Reshaping a nanobody against a bacterial antitoxin

The target is a prevent-host-death family antitoxin from a type II toxin-antitoxin system of Microbacteriaceae, possibly just one domain of the protein.

Target sequence: MERGESWVVEHGGHHYFTSAEMSQAFLNQADRAIASGEPTLVVLRHTKGVELLLITDASSFRVVSREAHARADRP

Starting nanobody: EVQLVESGGGLVQPGGSLRLSCAASDYTSSIFEIGWYRQAPGKGREFVAAIYRGGITNYADSVKGRFTISRDNSKNTVYLQMNSLRAEDTAVYYCAALVLGDLLREYWGQGTQVTVSS

Here is the predicted structure of the unmutated complex.
Amino acid sequence: MERGESWVVEHGGHHYFTSAEMSQAFLNQADRAIASGEPTLVVLRHTKGVELLLITDASSFRVVSREAHARADRP
Amino acid sequence: EVQLVESGGGLVQPGGSLRLSCAASDYTSSIFEIGWYRQAPGKGREFVAAIYRGGITNYADSVKGRFTISRDNSKNTVYLQMNSLRAEDTAVYYCAALVLGDLLREYWGQGTQVTVSS
């Protein structure tokens, strides 16, 4: 979980730790899904495996740095 | 490479309004999303609103109907119009941009204080 887990994808109440490269691949697919106007399953590669995430529009997911994610959980 | 400068914070009474501005110094079409987060003292940083490069907007449930995000492409500036402000909106507001280049990057401003108090 060290270097290469600098990013987090948030979807459906879940958090997936991933790399900048995998997040960018996800975002490129998500961008095309949003442009299509139809709900689309998009592949996310992350530290615990691979997920198929339903992308309905830009509001169905968030991508943040791991540092920013950690700050969101602080009391 | 991208610098974000927030402005427009201040002290306002409950029910009042403020408009925050975020000027982006390196205006490229590579900005995937730009928006606002906030952090109150002793609490975690929370998403507020964002505008996606295709124009779709996204809001946290706590601000829907009261806050409006907009973009002026001629000025490379994103605005957050905050209406019907409540004490719970008191926080440091940060502008953030997610940029798709050769490598995914995230840029943050320095933050601007919004205080809602009678």

The site spans helix and strand. On the target, a helix presents Gln24, Leu27, Asp31 and Ile34, while strands supply Trp7 and the stretch from Arg62 to Ser65. Ala58, Ser59 and Phe61 lie in a loop, and Arg71 in another helix. Numbering runs sequentially along each chain, without an antibody scheme.

All structures and binding effects here are computed, and only experiments could confirm them. Each step makes its replacements in the nanobody, starting from the best design so far and being judged against it.

The first step combines E33W in CDR1 with R53H in CDR2. Glu33 forms a salt bridge with the target's Arg62, and Arg53 forms one with the target's Asp31. Predicted affinity falls sharply, and the variant has no reliable placement. Giving up both charge pairs is a likely cause, though their shares cannot be separated.

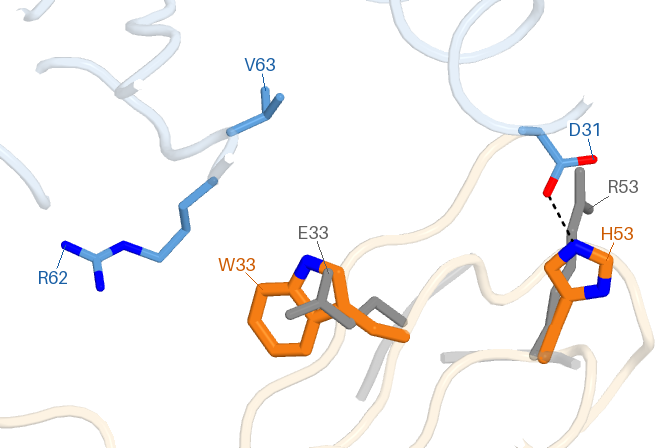
R53H and E33W near the target's Asp31 and Arg62, with old side chains gray, new ones orange and target residues blue. Dashes in these pictures mark polar contacts in a single prediction; the text follows the consensus of the predictions, so the two can differ.

Next come Y52H in CDR2 and D102T in CDR3. Tyr52 hydrogen-bonds to the target's Asp31 and rests against its Ile34 and Ala58, while Asp102 only grazes its Gln24. Predicted affinity is essentially unchanged, and neither replacement is kept. Histidine, another polar ring, reproduces the tyrosine's contacts, and Thr102 stays peripheral, although the binder's Leu104 loses a backbone hydrogen bond to Gln24.

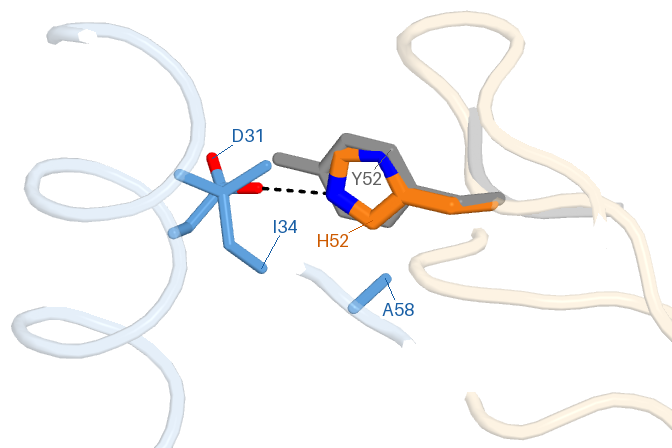
Y52H beside the target's Asp31, Ile34 and Ala58.

L100Y and L104S both alter CDR3. Both leucines lie against the target's Gln24 and Leu27, and Leu104 also reaches its Trp7 and Ser23. The pair is predicted to weaken binding greatly. No convincing complex emerges, perhaps because serine is too small and polar to cover this largely hydrophobic patch, or because tyrosine crowds it.

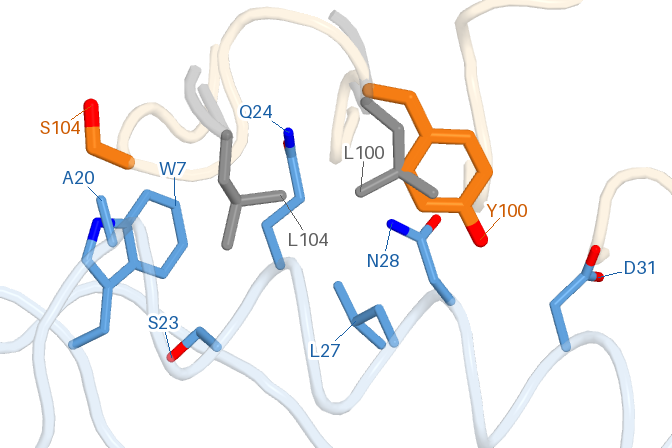
L104S and L100Y, overlaid on the earlier pose, near the target's Trp7, Gln24 and Leu27.

E33Y changes the partner of the target's Arg62, alongside L103W at a CDR3 residue that just brushes the target's Gln24. This is a far poorer predicted binder, with an uncertain position on the target. Since Leu103 contributes little contact, the missing salt bridge is the readier explanation, though tryptophan could also disturb the loop.

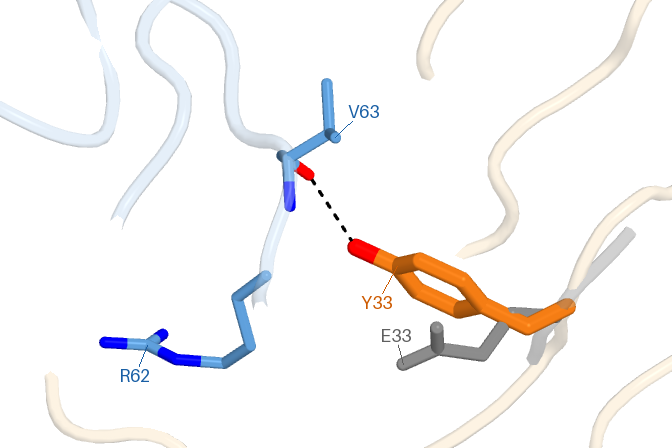
E33Y opposite the target's Arg62 and Val63.

F32W and E33R change neighbors in CDR1. Phe32 nestles against the target's Leu27, Asp31 and Phe61, and Glu33 pairs with its Arg62. Predicted affinity decreases steeply, leaving no trustworthy model of the complex. Arg33 would face a like charge, and the larger tryptophan may not fit where phenylalanine does.

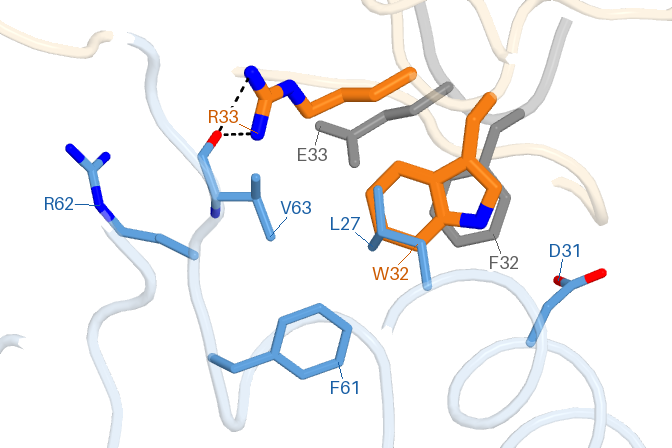
F32W and E33R with the target's Leu27, Phe61 and Arg62.

With E33Q and R53K, the residues bridging to the target's Arg62 and Asp31 are exchanged for close relatives. The result is a poorer predicted binder. Lys53 keeps the bridge to Asp31, but Gln33 finds no lasting contact. In the framework, Tyr37 loses its hydrogen bond to Arg62, and Arg45 loses its hold on the target's Arg71. Glutamine has nearly the shape of glutamate, which suggests that the charge is what counts at position 33.

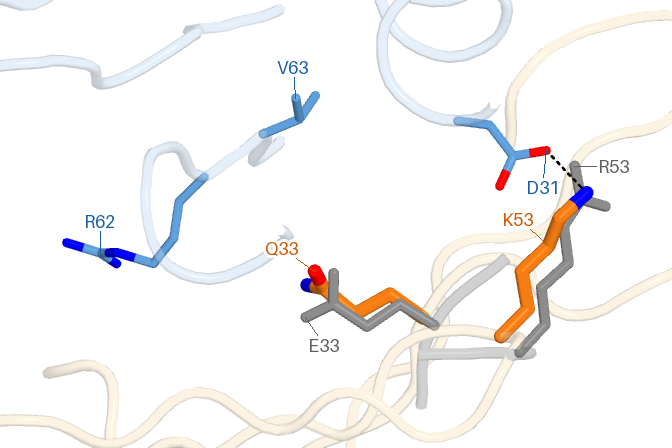
R53K and E33Q facing the target's Asp31 and Arg62.

The next step pairs Y52L with L103D. Tyr52 touches the target's Asp31, Ile34 and Ala58, whereas Leu103 sits at the fringe near its Gln24. Predicted affinity rises, and this becomes the best design so far. Leu52 keeps only the Ala58 contact, but the binder's Ile56 now meets Ile34, and its Asn58 hydrogen-bonds to the backbone of the target's Ala58. Asp103 remains marginal, and the binder's Leu104 gives up its contact with the target's Ser23 and its hydrogen bond to Gln24. A smaller residue at 52 may let CDR2 settle closer, though either replacement could be responsible.

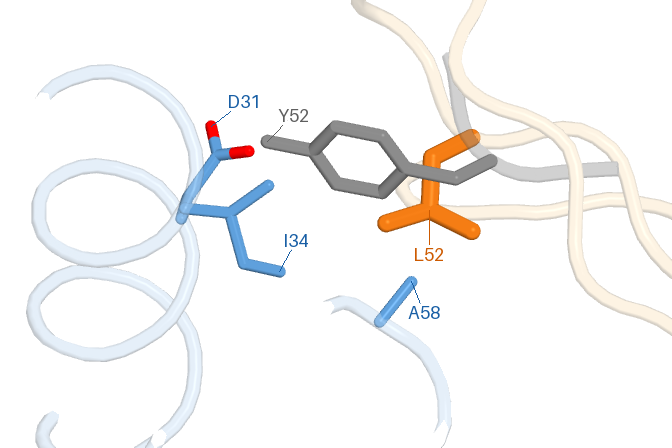
Y52L near the target's Asp31, Ile34 and Ala58.

E33I and E106Q involve two glutamates. Glu33 pairs with the target's Arg62, while Glu106 in CDR3 lies on the target's Trp7 and hydrogen-bonds to both the backbone and side chain of its Ser65. Together they are predicted to be very harmful, and the binding geometry is unresolved. Losing the charge at 33 may suffice, so this says little about glutamine at 106.

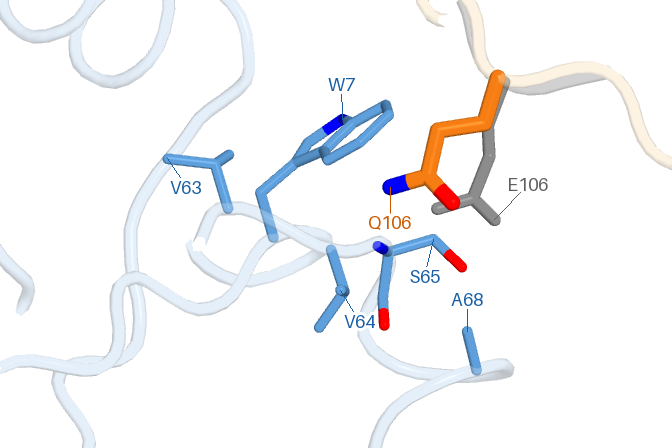
E106Q, superimposed on the earlier pose, beside the target's Trp7 and Ser65.

N58A in CDR2 comes with G101S in CDR3. Asn58 touches the target's Ala58 and Ser59, hydrogen-bonding to the former, and the backbone of Gly101 bonds to the target's Gln24. Predicted affinity falls a long way. The new alanine retains the packing but not the hydrogen bond, while Ser101 preserves its backbone bond. The binder's Tyr37 also lets go of the target's Arg62, and its Leu104 of Ala20. Position 58 may need a polar group, or the CDR3 loop may depend on glycine's flexibility.

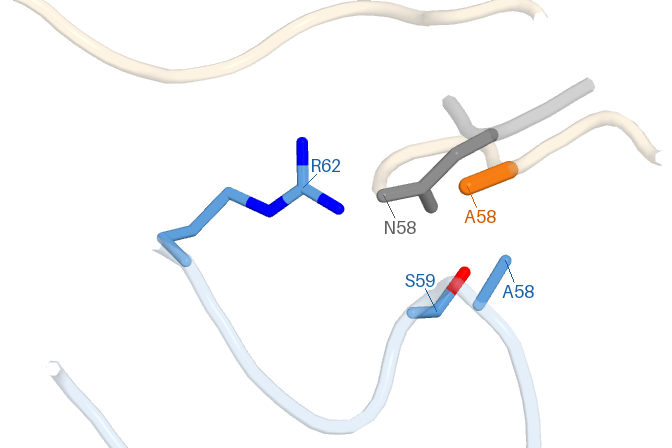
N58A next to the target's Ala58, Ser59 and Arg62.

L100M and L104K return to the CDR3 leucines. In this design, Leu100 contacts the target's Gln24, and Leu104 covers its Trp7, Ala20 and Gln24. Predicted affinity decreases greatly, with no dependable pose. Methionine is a mild change, so suspicion falls mainly on placing a charged lysine against a mostly nonpolar surface.

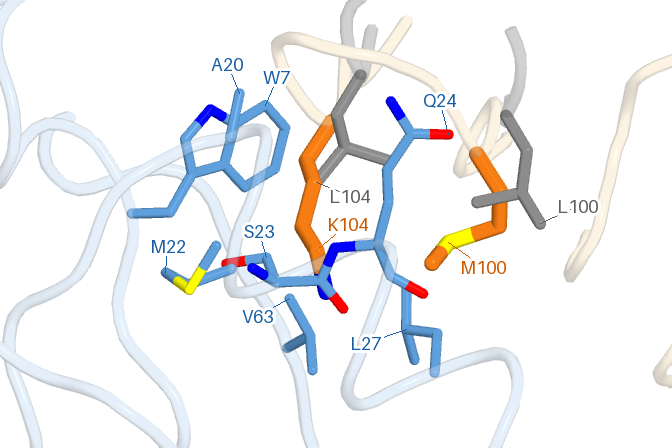
L104K and L100M, laid over the earlier pose, near the target's Trp7, Ala20 and Gln24.

I56G and N58D both lie in CDR2, where Ile56 leans on the target's Ile34 and Asn58 bonds to the backbone of the target's Ala58. The pair is predicted to strengthen binding greatly, and both are carried forward. Asp58 still lies against the target's Ala58 and Ser59 and adds a salt bridge to its Arg62, which now has both Glu33 and Asp58 as partners. Gly56 makes almost no contact, and the binder's Tyr37 loses its hydrogen bond to Arg62. The new charge pair is the likeliest source of the gain, though glycine may help the loop accommodate it.

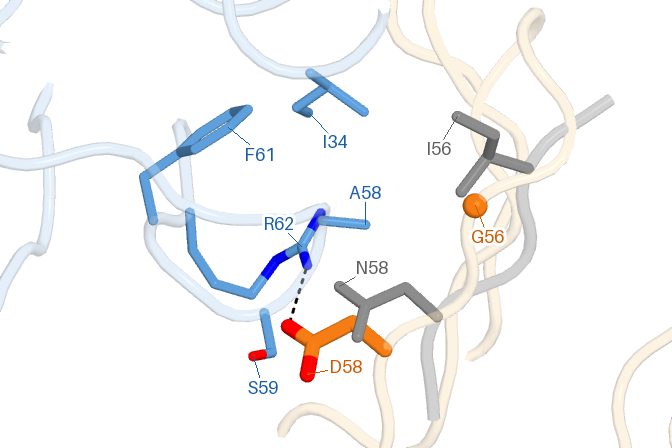
N58D and I56G with the target's Ile34, Ala58, Ser59 and Arg62.

In CDR3, L98F is joined by R105Y. Leu98 sits among the target's Trp7, Leu27 and Val63, and Arg105 only skims Trp7. The variant is a much poorer predicted binder and cannot be placed with confidence. A rigid phenyl ring may be too bulky for the space leucine fills, though the change at 105 could contribute.

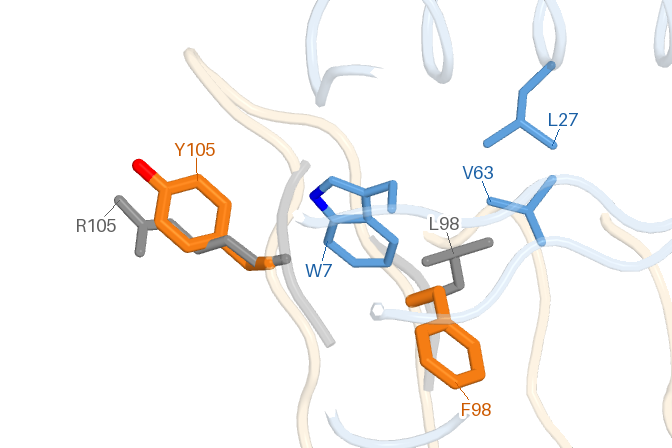
L98F and R105Y, overlaid on the earlier pose, by the target's Trp7, Leu27 and Val63.

E33W now appears with L100N. Glu33 shares the target's Arg62 with the binder's Asp58, and Leu100 rests on the target's Gln24 and Leu27. Predicted affinity falls heavily, and no clear binding mode remains. Asp58 apparently cannot stand in for Glu33, although a polar asparagine beside Leu27 may add to the cost.

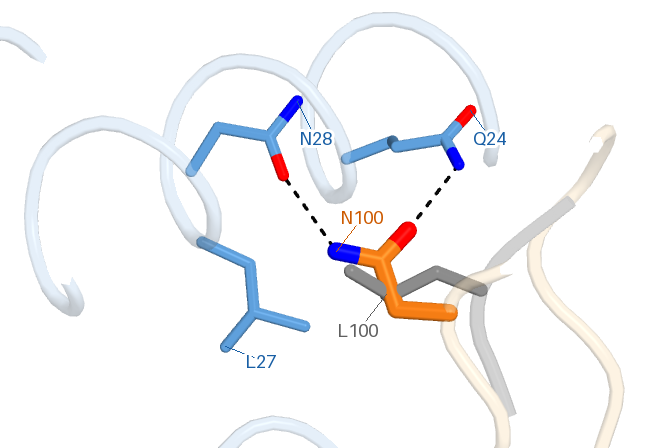
L100N against the target's Gln24, Leu27 and Asn28.

G56S and L100T follow. Gly56 lies at the edge of the target's Ala58, and Leu100 touches its Gln24 and Leu27. The combination is predicted to be harmless but offers no gain, so it is set aside. Ser56 stays peripheral, Thr100 keeps only the Gln24 contact, and the binder's Leu104 also slips off Leu27. Position 100 seems able to accept a smaller side chain.

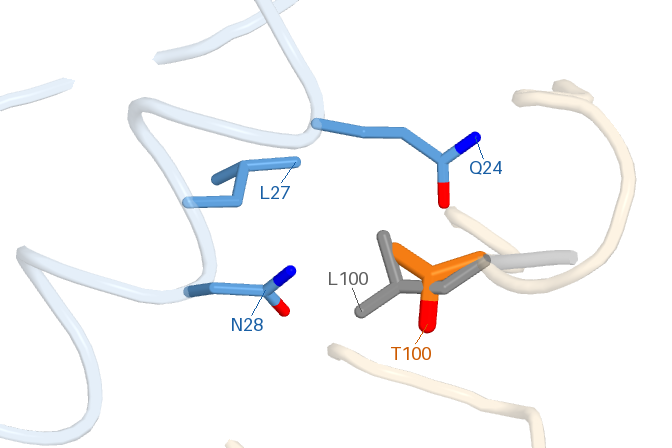
L100T near the target's Gln24, Leu27 and Asn28.

L52Y restores the starting residue, together with R105A. Leu52 contacts the target's Ala58, and Arg105 has only a glancing contact with its Trp7. Predicted affinity decreases sharply. Tyr52 touches Ala58 without regaining its bond to the target's Asp31, and Ala105 remains marginal. Meanwhile the binder's Asp58, Leu98 and Leu104 lose their packing on the target's Ala58, Leu27 and Ala20, respectively. Tyrosine may no longer suit the remodelled CDR2, or Arg105 may support CDR3 in a way its target contacts do not reveal.

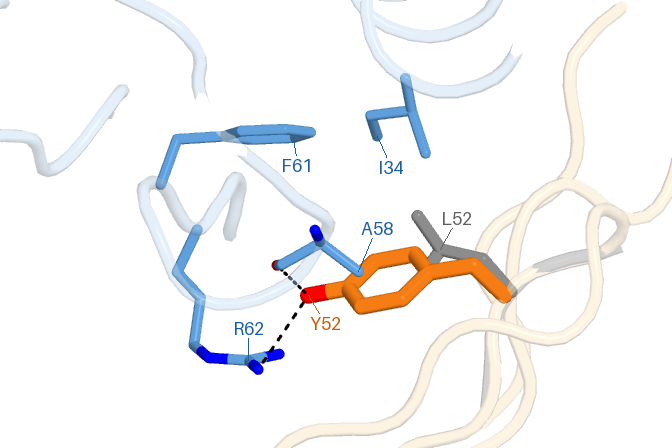
L52Y with the target's Ile34, Ala58, Phe61 and Arg62.

L98F is next paired with E106I. Leu98 fits against the target's Trp7, Leu27 and Val63, and Glu106 hydrogen-bonds to its Ser65. These are predicted to weaken binding severely, and the model finds no settled arrangement. Isoleucine's side chain cannot make those hydrogen bonds, and crowding by Phe98 would be consistent with its earlier showing.

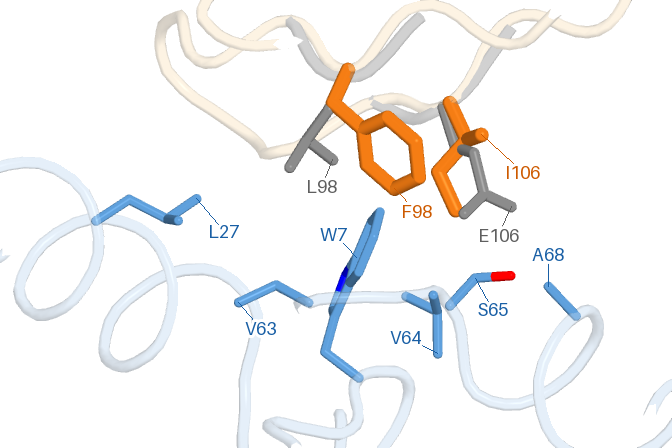
E106I and L98F, superimposed on the earlier pose, near the target's Trp7, Val63 and Ser65.

G56Y and G101Q give side chains to two glycines. Gly56 hardly reaches the target's Ala58, while Gly101 bonds through its backbone to the target's Gln24. Predicted affinity falls. Tyr56 gains contact with the target's Ile34 and Gln101 keeps the backbone bond, but the binder's Leu104 pulls away from Gln24. As with serine, a side chain at 101 may distort CDR3, and reaching Ile34 apparently does not compensate.

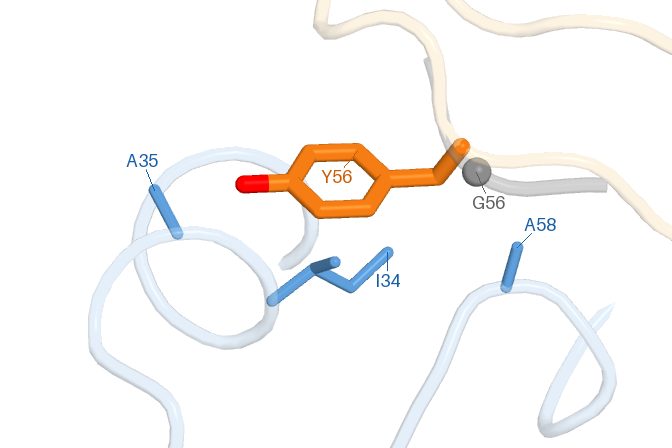
G56Y beside the target's Ile34, Ala35 and Ala58.

F32V is combined with L100T. Phe32 lies against the target's Leu27, Asp31 and Phe61, and Leu100 against its Gln24 and Leu27. The outcome is a far poorer predicted binder. Val32 only just reaches Leu27, and Thr100 again touches Gln24 alone. Because L100T was tolerated alongside G56S, the loss probably comes mainly from removing the phenyl ring.

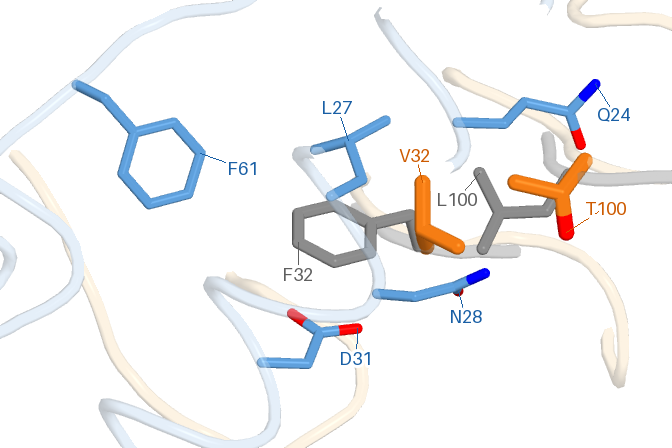
F32V and L100T near the target's Gln24, Leu27, Asp31 and Phe61.

The best design overall carries Y52L, I56G, N58D and L103D. Its predicted affinity is far higher than that of the starting nanobody, and its interface is modelled with confidence.

Final sequence: EVQLVESGGGLVQPGGSLRLSCAASDYTSSIFEIGWYRQAPGKGREFVAAILRGGGTDYADSVKGRFTISRDNSKNTVYLQMNSLRAEDTAVYYCAALVLGDDLREYWGQGTQVTVSS

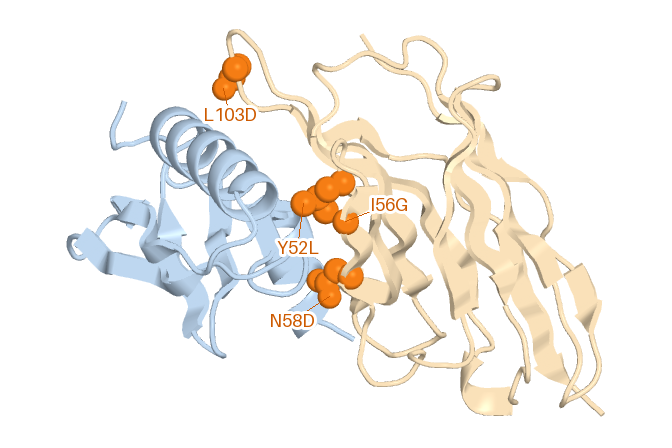
The final complex, with the target pale blue, the binder pale orange and the side chains that differ from the start as orange spheres.

The predictions favor a binder that meets the target's Arg62 with negative charge, from Glu33 and Asp58. Every variant lacking Glu33 is a poorer predicted binder, whether the substitute is aromatic, aliphatic, polar or basic. The target's Asp31 is paired with a positive side chain at binder position 53, where arginine and lysine both form the bridge.

Around the target's Trp7, Leu27, Phe61 and Val63, the models prefer closely fitted hydrophobic residues: Phe32, Leu98 and Leu104. They also favor keeping Glu106 for its hydrogen bonds to the target's Ser65, Gly101 beside its Gln24, and probably Arg105. In CDR2, leucine at 52 and a small residue at 56 suit the best design, while binder positions 100 and 102 allow some variation.

Since the replacements come in pairs, these preferences remain inferences. The predictions argue against removing the charge at binder position 33, enlarging or shrinking Phe32, adding bulk at 98, putting a polar or charged residue at 104, or giving 101 a side chain.